User: My target is the ribosomal silencing factor RsfS.

Its sequence is: MDSQKVIELAAKAADDLKAIDIQIIQIDKVSSIADWILITEGLSDVQVRSIINSIEDRLNKKANIIPLRKEGVNEGKWALLDYGDIIINVFQPNERKFYELESFWSNGTLYKYSN

The starting design, a 94-residue minibinder, is: DEEIDLEAVEKAEDDDSFFALLKKVLRIILKRIQKGEMSKEEFEKKIKEIKKLIAKEKKKVPNHPFLKMLELKVKFLISQFNQVQLEKELKKNQ

In silico complex, binder last:
Amino acid sequence: MDSQKVIELAAKAADDLKAIDIQIIQIDKVSSIADWILITEGLSDVQVRSIINSIEDRLNKKANIIPLRKEGVNEGKWALLDYGDIIINVFQPNERKFYELESFWSNGTLYKYSN
Amino acid sequence: DEEIDLEAVEKAEDDDSFFALLKKVLRIILKRIQKGEMSKEEFEKKIKEIKKLIAKEKKKVPNHPFLKMLELKVKFLISQFNQVQLEKELKKNQ
């Protein structure tokens, strides 16, 4: 399954858990290597962990992949899932504002997932 | 008017300062690449220094999520530099 389909599955899994402002950034459309960054938000550590679990379960079930590493899931302030070509970031609101990851990647191509 | 200051990154007092200063350096490098103002020799030297600084910071805070973002940004800069160089070669051959 190509990485664009995988990131779309991840976004839908996050949306099913009411993740806020789901943004998908494609870092480099021109190279032969596609890298995708998903950025979204949960209002509490519990919701952040629930969103992460939803994404992991969906990608395992539908794409047969597991993360290469996970960071920050237990704390639930900035949780990261690294799948190699796809990096998932789920923040609480204050951490999202502090790190400004969207601005860091403003040179990439932004796709907003809307409902 | 902006200078690439890797010495300031190296001397950063804490992790927040390190990330902020390195983010600025990476932005300046990208701007110079896009303007065609970065030679291959200078780019390779700067990227080598940046990779060493990231590796050093990784020893201090190996699980910080921003480290992955910095590594991806370096990969992006290399891709952009190569693309600009290819475009220069194509224009030269027209």
């Amino acid at each position: 399954m190509d990485s664009q389909k995988v990131i779309e599955l991840a976004a839908k899994a996050a949306d099913d858990l009411k993740a806020i402002d789901i943004q998908i950034i494609q870092i480099d459309k021109v190279s032969s290597i596609a890298d995708w960054i998903l950025i979204t938000e949960g209002l509490s550590d519990v919701q952040v962990r629930s969103i992460i679990n939803s994404i992991e379960d969906r990608l395992n079930k539908k794409a047969n992949i597991i993360p290469l590493r996970k960071e920050g899931v237990n704390e639930g302030k900035w949780a990261l899932l690294d799948y190699g070509d796809i990096i998932i970031n789920v923040f609480q609101p204050n951490e999202r504002k502090f790190y400004e990851l969207e601005s860091f990647w403003s040179n990439g191509t932004l796709y907003k997932y809307s409902n | 008017d902006e200078e690439i200051d890797l010495e300031a990154v190296e001397k950063a007092e804490d992790d927040d300062s390190f990330f902020a200063l390195l983010k600025k350096v990476l932005r300046i490098i990208l701007k110079r690449i896009q303007k065609g103002e970065m030679s291959k020799e200078e780019f390779e030297k700067k990227i080598k220094e940046i990779k060493k600084l990231i590796a050093k910071e990784k020893k201090k805070v190996p699980n910080h999520p921003f480290l992955k973002m910095l590594e991806l940004k370096v990969k992006f800069l290399i891709s952009q530099f190569n693309q600009v160089q290819l475009e220069k070669e194509l224009k030269k051959n027209q």

What is the site like?

Reply: It is largely hydrophobic, with the target's Trp78, Leu80 and Ile87 on strands and Phe98, Tyr99, Leu101, Phe104 and Trp105 in helices, alongside the charged Arg69, Glu71 and Asp82. The binder meets it mainly through helices 2 and 4. All structures and binding changes here are computed predictions rather than measurements.

User: Is mutating the binder's lysine 23 to arginine and glutamine 83 to leucine favourable for binding?

Reply: No, it is predicted to be strongly unfavourable. Lys23 in helix 2 rests against target Phe104, while Gln83 in helix 4 grazes target Val30. The candidate cannot be placed reliably on the target, so contacts cannot explain the loss or assign it to either mutation.

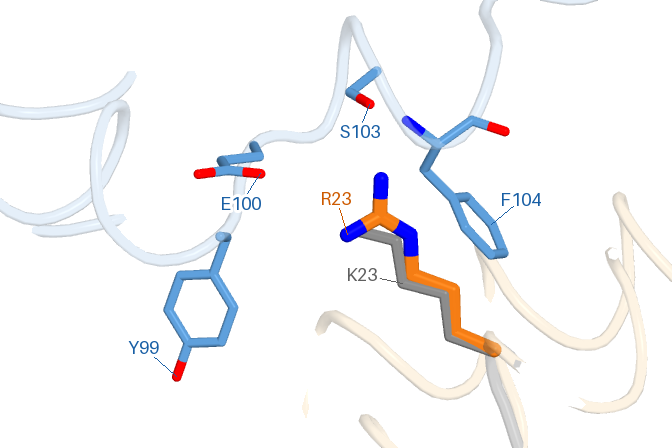
Lysine 23 to arginine, overlaid on the earlier pose, with the old side chain gray, the new one orange, and target Tyr99, Glu100, Ser103 and Phe104 blue. Only one of the repeated predictions is pictured each time, with dashes for its possible hydrogen bonds; only those that persist from model to model count as bonds in the text.

User: How does lysine 68 to histidine change affinity?

Reply: It is expected to lower it sharply. Lys68 in helix 4 forms a salt bridge with target Asp82, which a shorter, mostly neutral histidine may replace poorly. No dependable binding arrangement emerges to check that, and the starting design remains the running best.

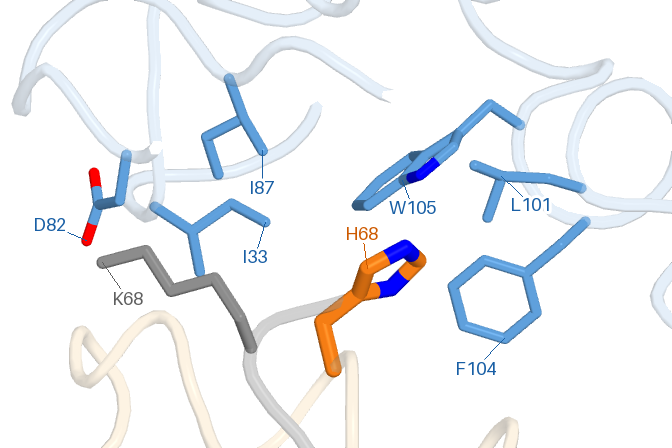
Lysine 68 to histidine, with target Ile33, Asp82 and Ile87.

User: What's the likely effect of lysine 73 to methionine with phenylalanine 76 to tyrosine?

Reply: A gain in predicted binding, and both helix 4 mutations carry forward. Lys73 touches target Phe104 and Trp105 and hydrogen-bonds to Asn107 and the Phe104 backbone; Met73 keeps just the Phe104 packing. Tyr76 retains target Trp105 and trades Asn107 for Ile27 and Phe104. Binder Lys23 and Arg27 also gain hydrogen bonds to target Ser103. Uncharged packing may suit this aromatic patch, though neither mutation can take sole credit.

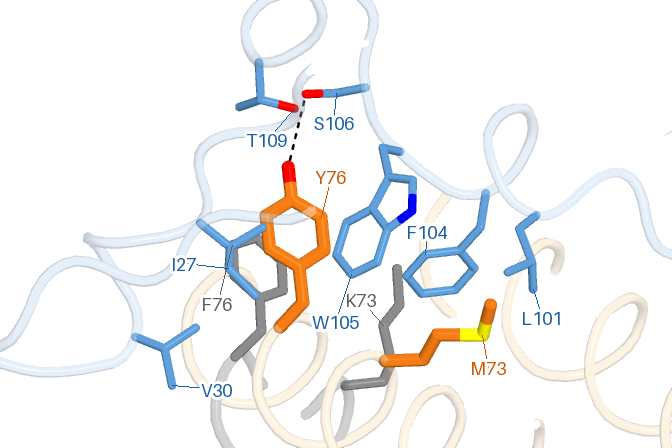
Lysine 73 to methionine and phenylalanine 76 to tyrosine, with target Ile27, Phe104 and Trp105.

User: Is lysine 68 to valine an improvement over the running best?

Reply: Yes, a predicted improvement, and it becomes the running best. Valine gives up the salt bridge to target Asp82 but still packs against that residue and Leu80, and adds Arg69. The binder's Glu71 also gains a salt bridge with target Arg69. Removing a positive charge near that arginine while keeping a compact side chain may outweigh the lost bridge.

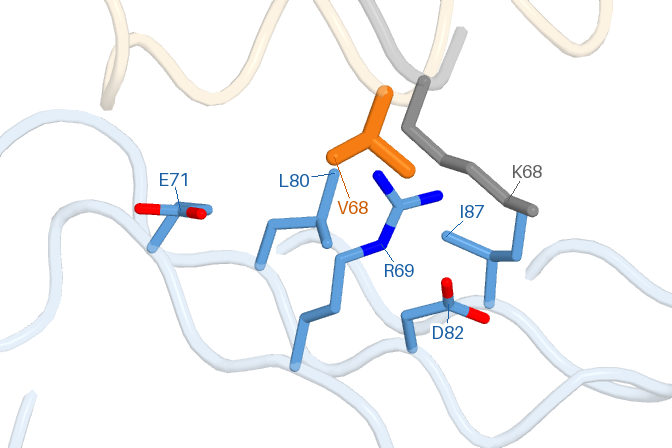
Lysine 68 to valine, with target Arg69, Leu80 and Asp82.

User: Would skipping methionine 73 to arginine with leucine 77 to phenylalanine mean missing a better binder?

Reply: No, predicted binding declines. Arg73 recovers the contacts lysine makes there, hydrogen bonds included. However, Leu77 in helix 4 touches target Phe104, whereas Phe77 finds no lasting partner, and helix 2 loses its hydrogen bonds to target Ser103. Either mutation could be responsible.

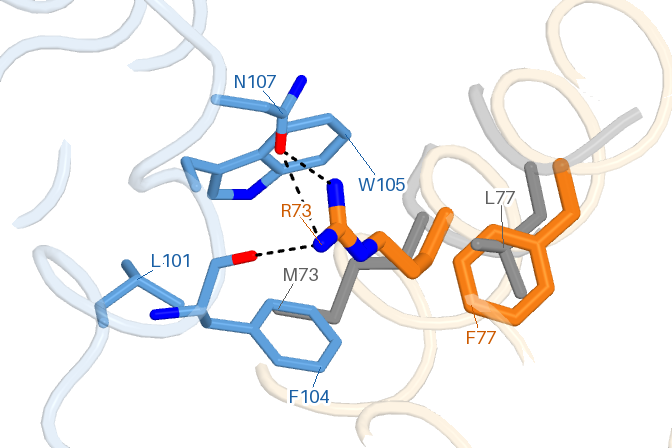
Methionine 73 to arginine and leucine 77 to phenylalanine, with target Phe104, Trp105 and Asn107.

User: Is methionine 73 to tryptophan with lysine 75 to valine a favourable change?

Reply: No, it is modelled as unfavourable. Trp73 reaches beyond target Phe104 to Leu101 and Trp105, and Val75 keeps lysine's contact with target Ile33. Elsewhere, packing against target Phe98, Tyr99 and Ile37 disappears. The large ring may shift the binder's seating, although its effect cannot be separated from the valine's.

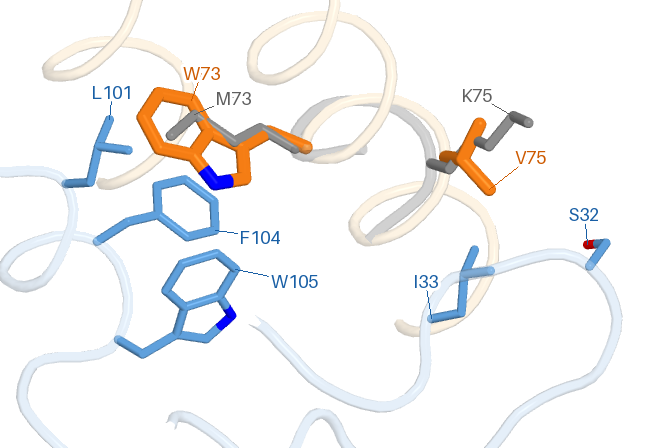
Methionine 73 to tryptophan and lysine 75 to valine, with target Ile33, Leu101, Phe104 and Trp105.

User: How does lysine 23 to arginine alone change affinity?

Reply: It probably leaves predicted affinity unchanged, so lysine stays. Lys23 hydrogen-bonds to target Ser103 and the backbones of Tyr99 and Glu100. Arginine keeps the Tyr99 bond and forms a salt bridge with Glu100, apparently an even exchange of polar contacts.

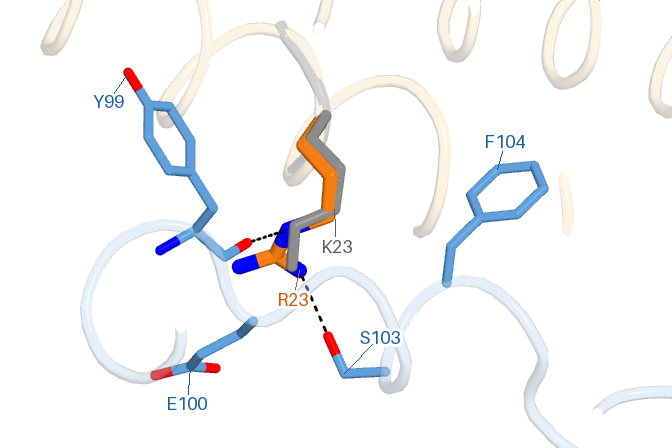
Lysine 23 to arginine, with target Tyr99, Glu100 and Ser103.

User: What's the likely effect of leucine 72 to glutamate with leucine 77 to tryptophan?

Reply: A large predicted loss. Leu72 in helix 4 nestles among target Ile27, Ile33, Ile37 and Trp105, and Leu77 meets target Phe104. The candidate has no trustworthy bound structure. Burying a charge among those hydrophobic residues is plausibly costly, but the bulky tryptophan may contribute too.

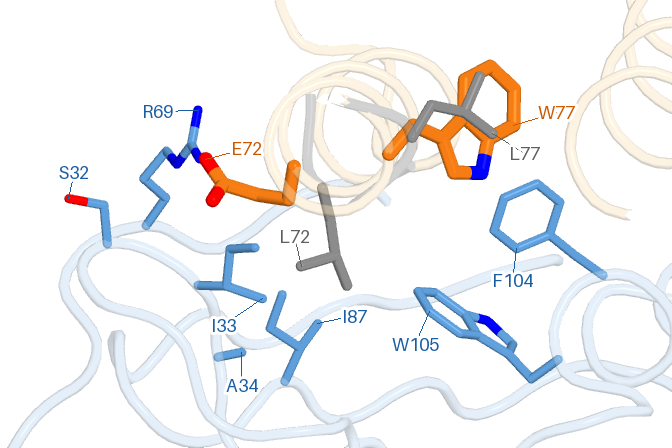
Leucine 72 to glutamate and leucine 77 to tryptophan, overlaid on the earlier pose, with target Ile33, Phe104 and Trp105.

User: Does leucine 72 to tryptophan improve on the running best?

Reply: No, it is predicted to be on par, and leucine stays. Tryptophan keeps target Ile27 and Ile37, leaves Ile33 and Trp105, reaches Gly84 through Ile87, and hydrogen-bonds to Asp82. Helix 2 loses some contacts, which may offset the wider reach.

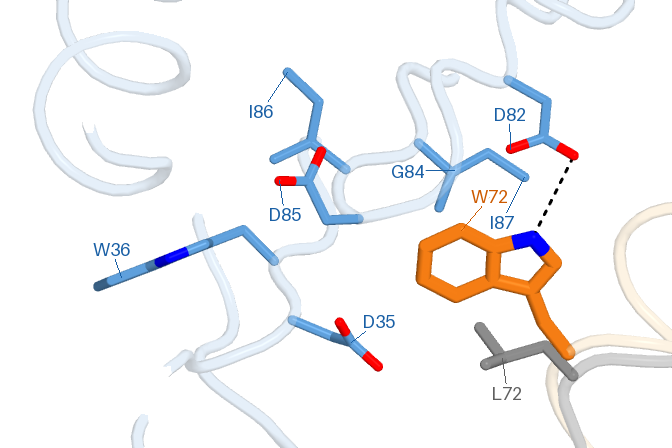
Leucine 72 to tryptophan, with target Asp82 and Gly84 through Ile87.

User: I'm tempted to drop valine 68 to leucine. Would I miss a better binder?

Reply: No, drop it; computed binding declines. Leucine keeps target Arg69 and Leu80 but exchanges Asp82 for the target's Glu71. Binder Met69 and Leu72 both lose target Ile37, suggesting that the longer branched side chain nudges helix 4 out of place.

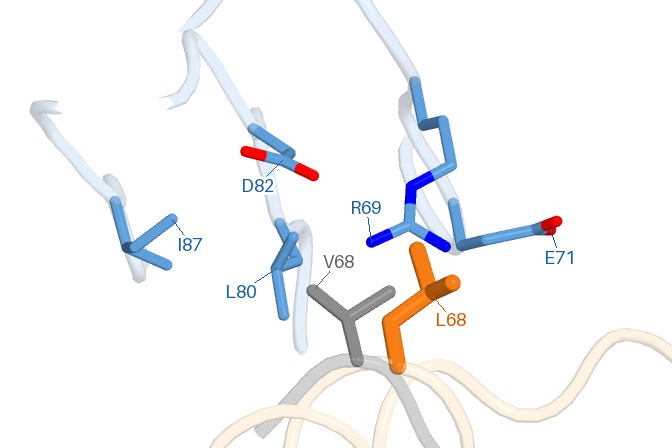
Valine 68 to leucine, with target Arg69, Glu71, Leu80 and Asp82.

User: Is asparagine 63 to serine favourable?

Reply: It is predicted to be neutral and is not kept. Either side chain, in the loop before helix 4, only brushes the target's Glu71, so little seems to depend on it.

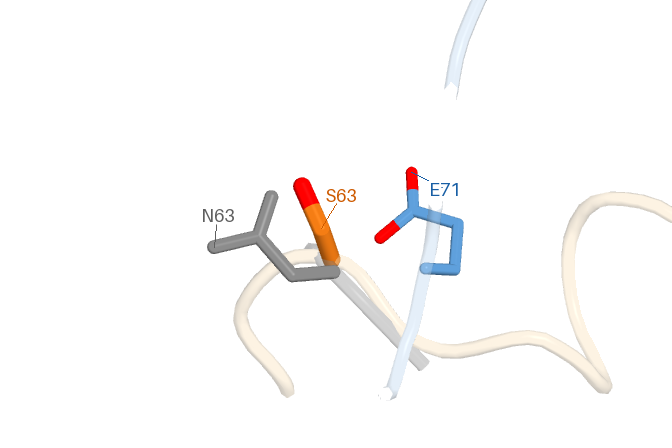
Asparagine 63 to serine, with target Glu71.

User: How does serine 79 to valine change affinity?

Reply: It is expected to leave it about the same, so serine stays. Ser79 in helix 4 touches target Val30, while valine makes no consistent contact. That interaction appears to contribute little.

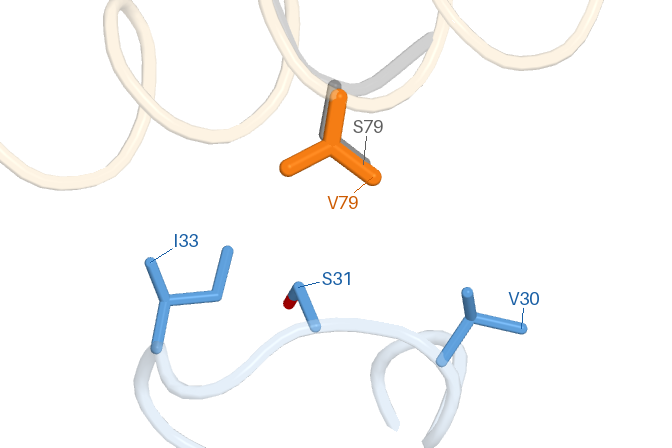
Serine 79 to valine, with target Val30, Ser31 and Ile33.

User: What's the likely effect of proline 65 to phenylalanine?

Reply: A large loss in predicted binding. Pro65, at the start of helix 4, fits against target Glu71, Trp78 and Leu80. Phenylalanine loses Leu80, while its binder neighbours His64 and Phe66 lose target Trp78 and Tyr99, respectively. Proline's compact, rigid ring probably shapes this corner in a way a large aromatic cannot.

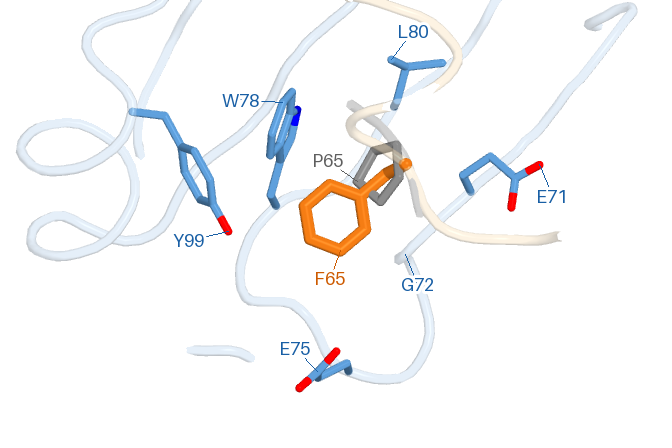
Proline 65 to phenylalanine, with target Glu71, Trp78 and Leu80.

User: Is lysine 23 to arginine with methionine 69 to glutamine an improvement over the running best?

Reply: No, it is a predicted step backward. Met69 in helix 4 lies against target Ile37, Leu80, Ile87 and Leu101. Glutamine keeps only Leu101 of these, adding Trp78 and a hydrogen bond to Asn89. Arg23 again pairs with target Glu100. Since that mutation alone is neutral, the likelier cause is a polar amide in a hydrophobic pocket.

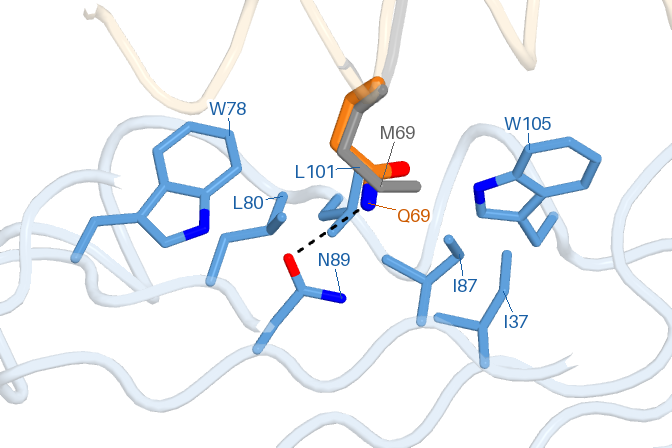
Methionine 69 to glutamine, with target Ile37, Trp78, Asn89 and Leu101.

User: Would leaving out glutamine 34 to asparagine mean missing a better binder?

Reply: No, it is predicted to bind about the same, and glutamine stays. Both amides hydrogen-bond from helix 2 to target Asn107, so the shorter one seems to do the same job.

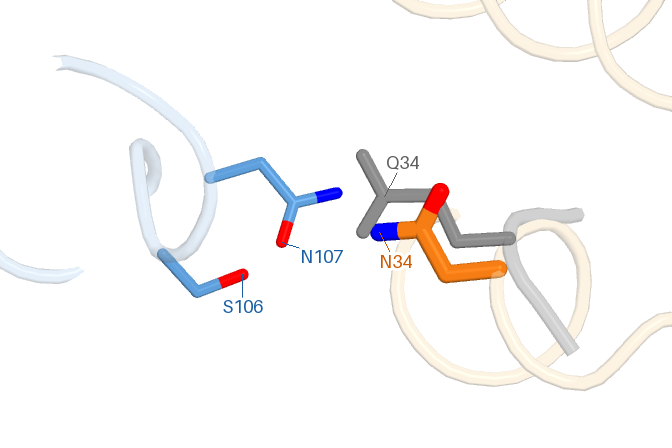
Glutamine 34 to asparagine, with target Ser106 and Asn107.

User: Is phenylalanine 19 to aspartate with lysine 23 to tyrosine favourable?

Reply: No, it is computed to be highly unfavourable. Position 19 in helix 2 only skims target Tyr99 either way. Tyr23 keeps lysine's backbone hydrogen bonds and rests against target Tyr99 and Phe104, but loses the bond to Ser103. Binder Asp16 also loses target Phe98 and Tyr99, and binder His64 loses target Trp78. This edge may loosen, through either mutation or both.

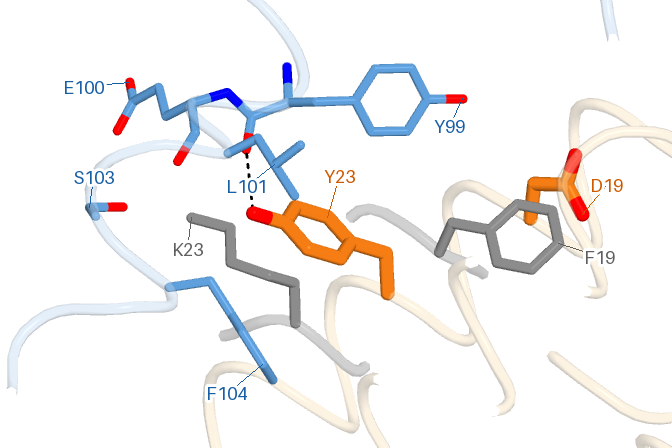
Phenylalanine 19 to aspartate and lysine 23 to tyrosine, with target Tyr99, Ser103 and Phe104.

User: How does phenylalanine 66 to methionine change affinity?

Reply: It is predicted to raise it, making this candidate the running best. Met66 in helix 4 keeps target Trp78 and trades Tyr99 for Leu101. Binder Met69 gains target Trp105, though binder Leu72 loses target Ile33. A flexible hydrophobic chain may settle here more easily than a rigid ring.

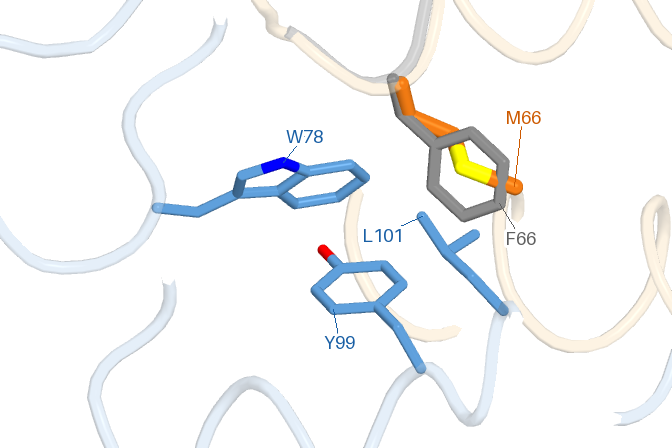
Phenylalanine 66 to methionine, with target Trp78, Tyr99 and Leu101.

User: What's the likely effect of glutamate 37 to lysine?

Reply: No real change in predicted binding, so glutamate stays. Neither side chain at this loop position keeps in contact with the target, which probably explains why reversing the charge matters so little.

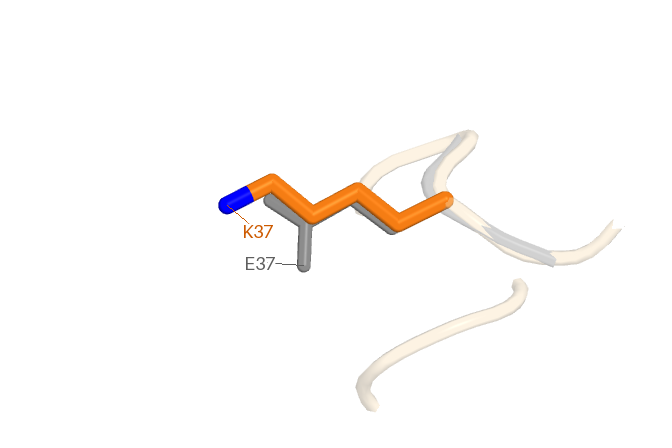
Glutamate 37 to lysine, with no target residue near enough to show.

User: Which design is best overall?

Reply: The one combining phenylalanine 66 to methionine, lysine 68 to valine, lysine 73 to methionine and phenylalanine 76 to tyrosine. It is predicted to bind far better than the start, with a confidently modelled interface.

Its sequence is: DEEIDLEAVEKAEDDDSFFALLKKVLRIILKRIQKGEMSKEEFEKKIKEIKKLIAKEKKKVPNHPMLVMLELMVKYLISQFNQVQLEKELKKNQ

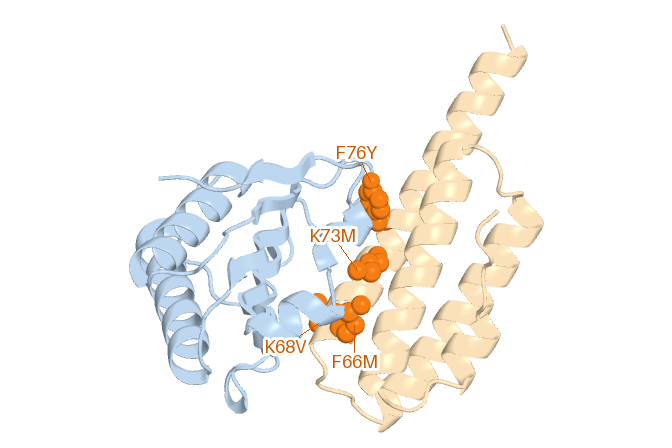
The final complex, with the target pale blue, the binder pale orange and the mutated side chains as orange spheres.

User: What does this target want from a binder?

Reply: The predictions favour a closely fitting hydrophobic face on helix 4. Compact Pro65 and Val68 cover target Leu80, while flexible Met66 and Met69 meet target Trp78 and Leu101. Leu72 reaches target Ile27 and Ile37, where tryptophan is also tolerated. Met73 and Tyr76, supported as a pair, cover target Phe104 and Trp105, with binder Leu77 alongside.

Around that core, they favour polar partners: binder Asp16 and His64 for target Tyr99, lysine or arginine at 23 for the target's backbone, Arg27 for target Ser103 and Ser106, and binder Glu71 for target Arg69.

They disfavour phenylalanine at binder position 65 and histidine or leucine at 68. Paired mutations also suggest, less certainly, avoiding polar or charged residues at 69 and 72, arginine or tryptophan at 73, large aromatics at 77, and aspartate at 19 together with tyrosine at 23.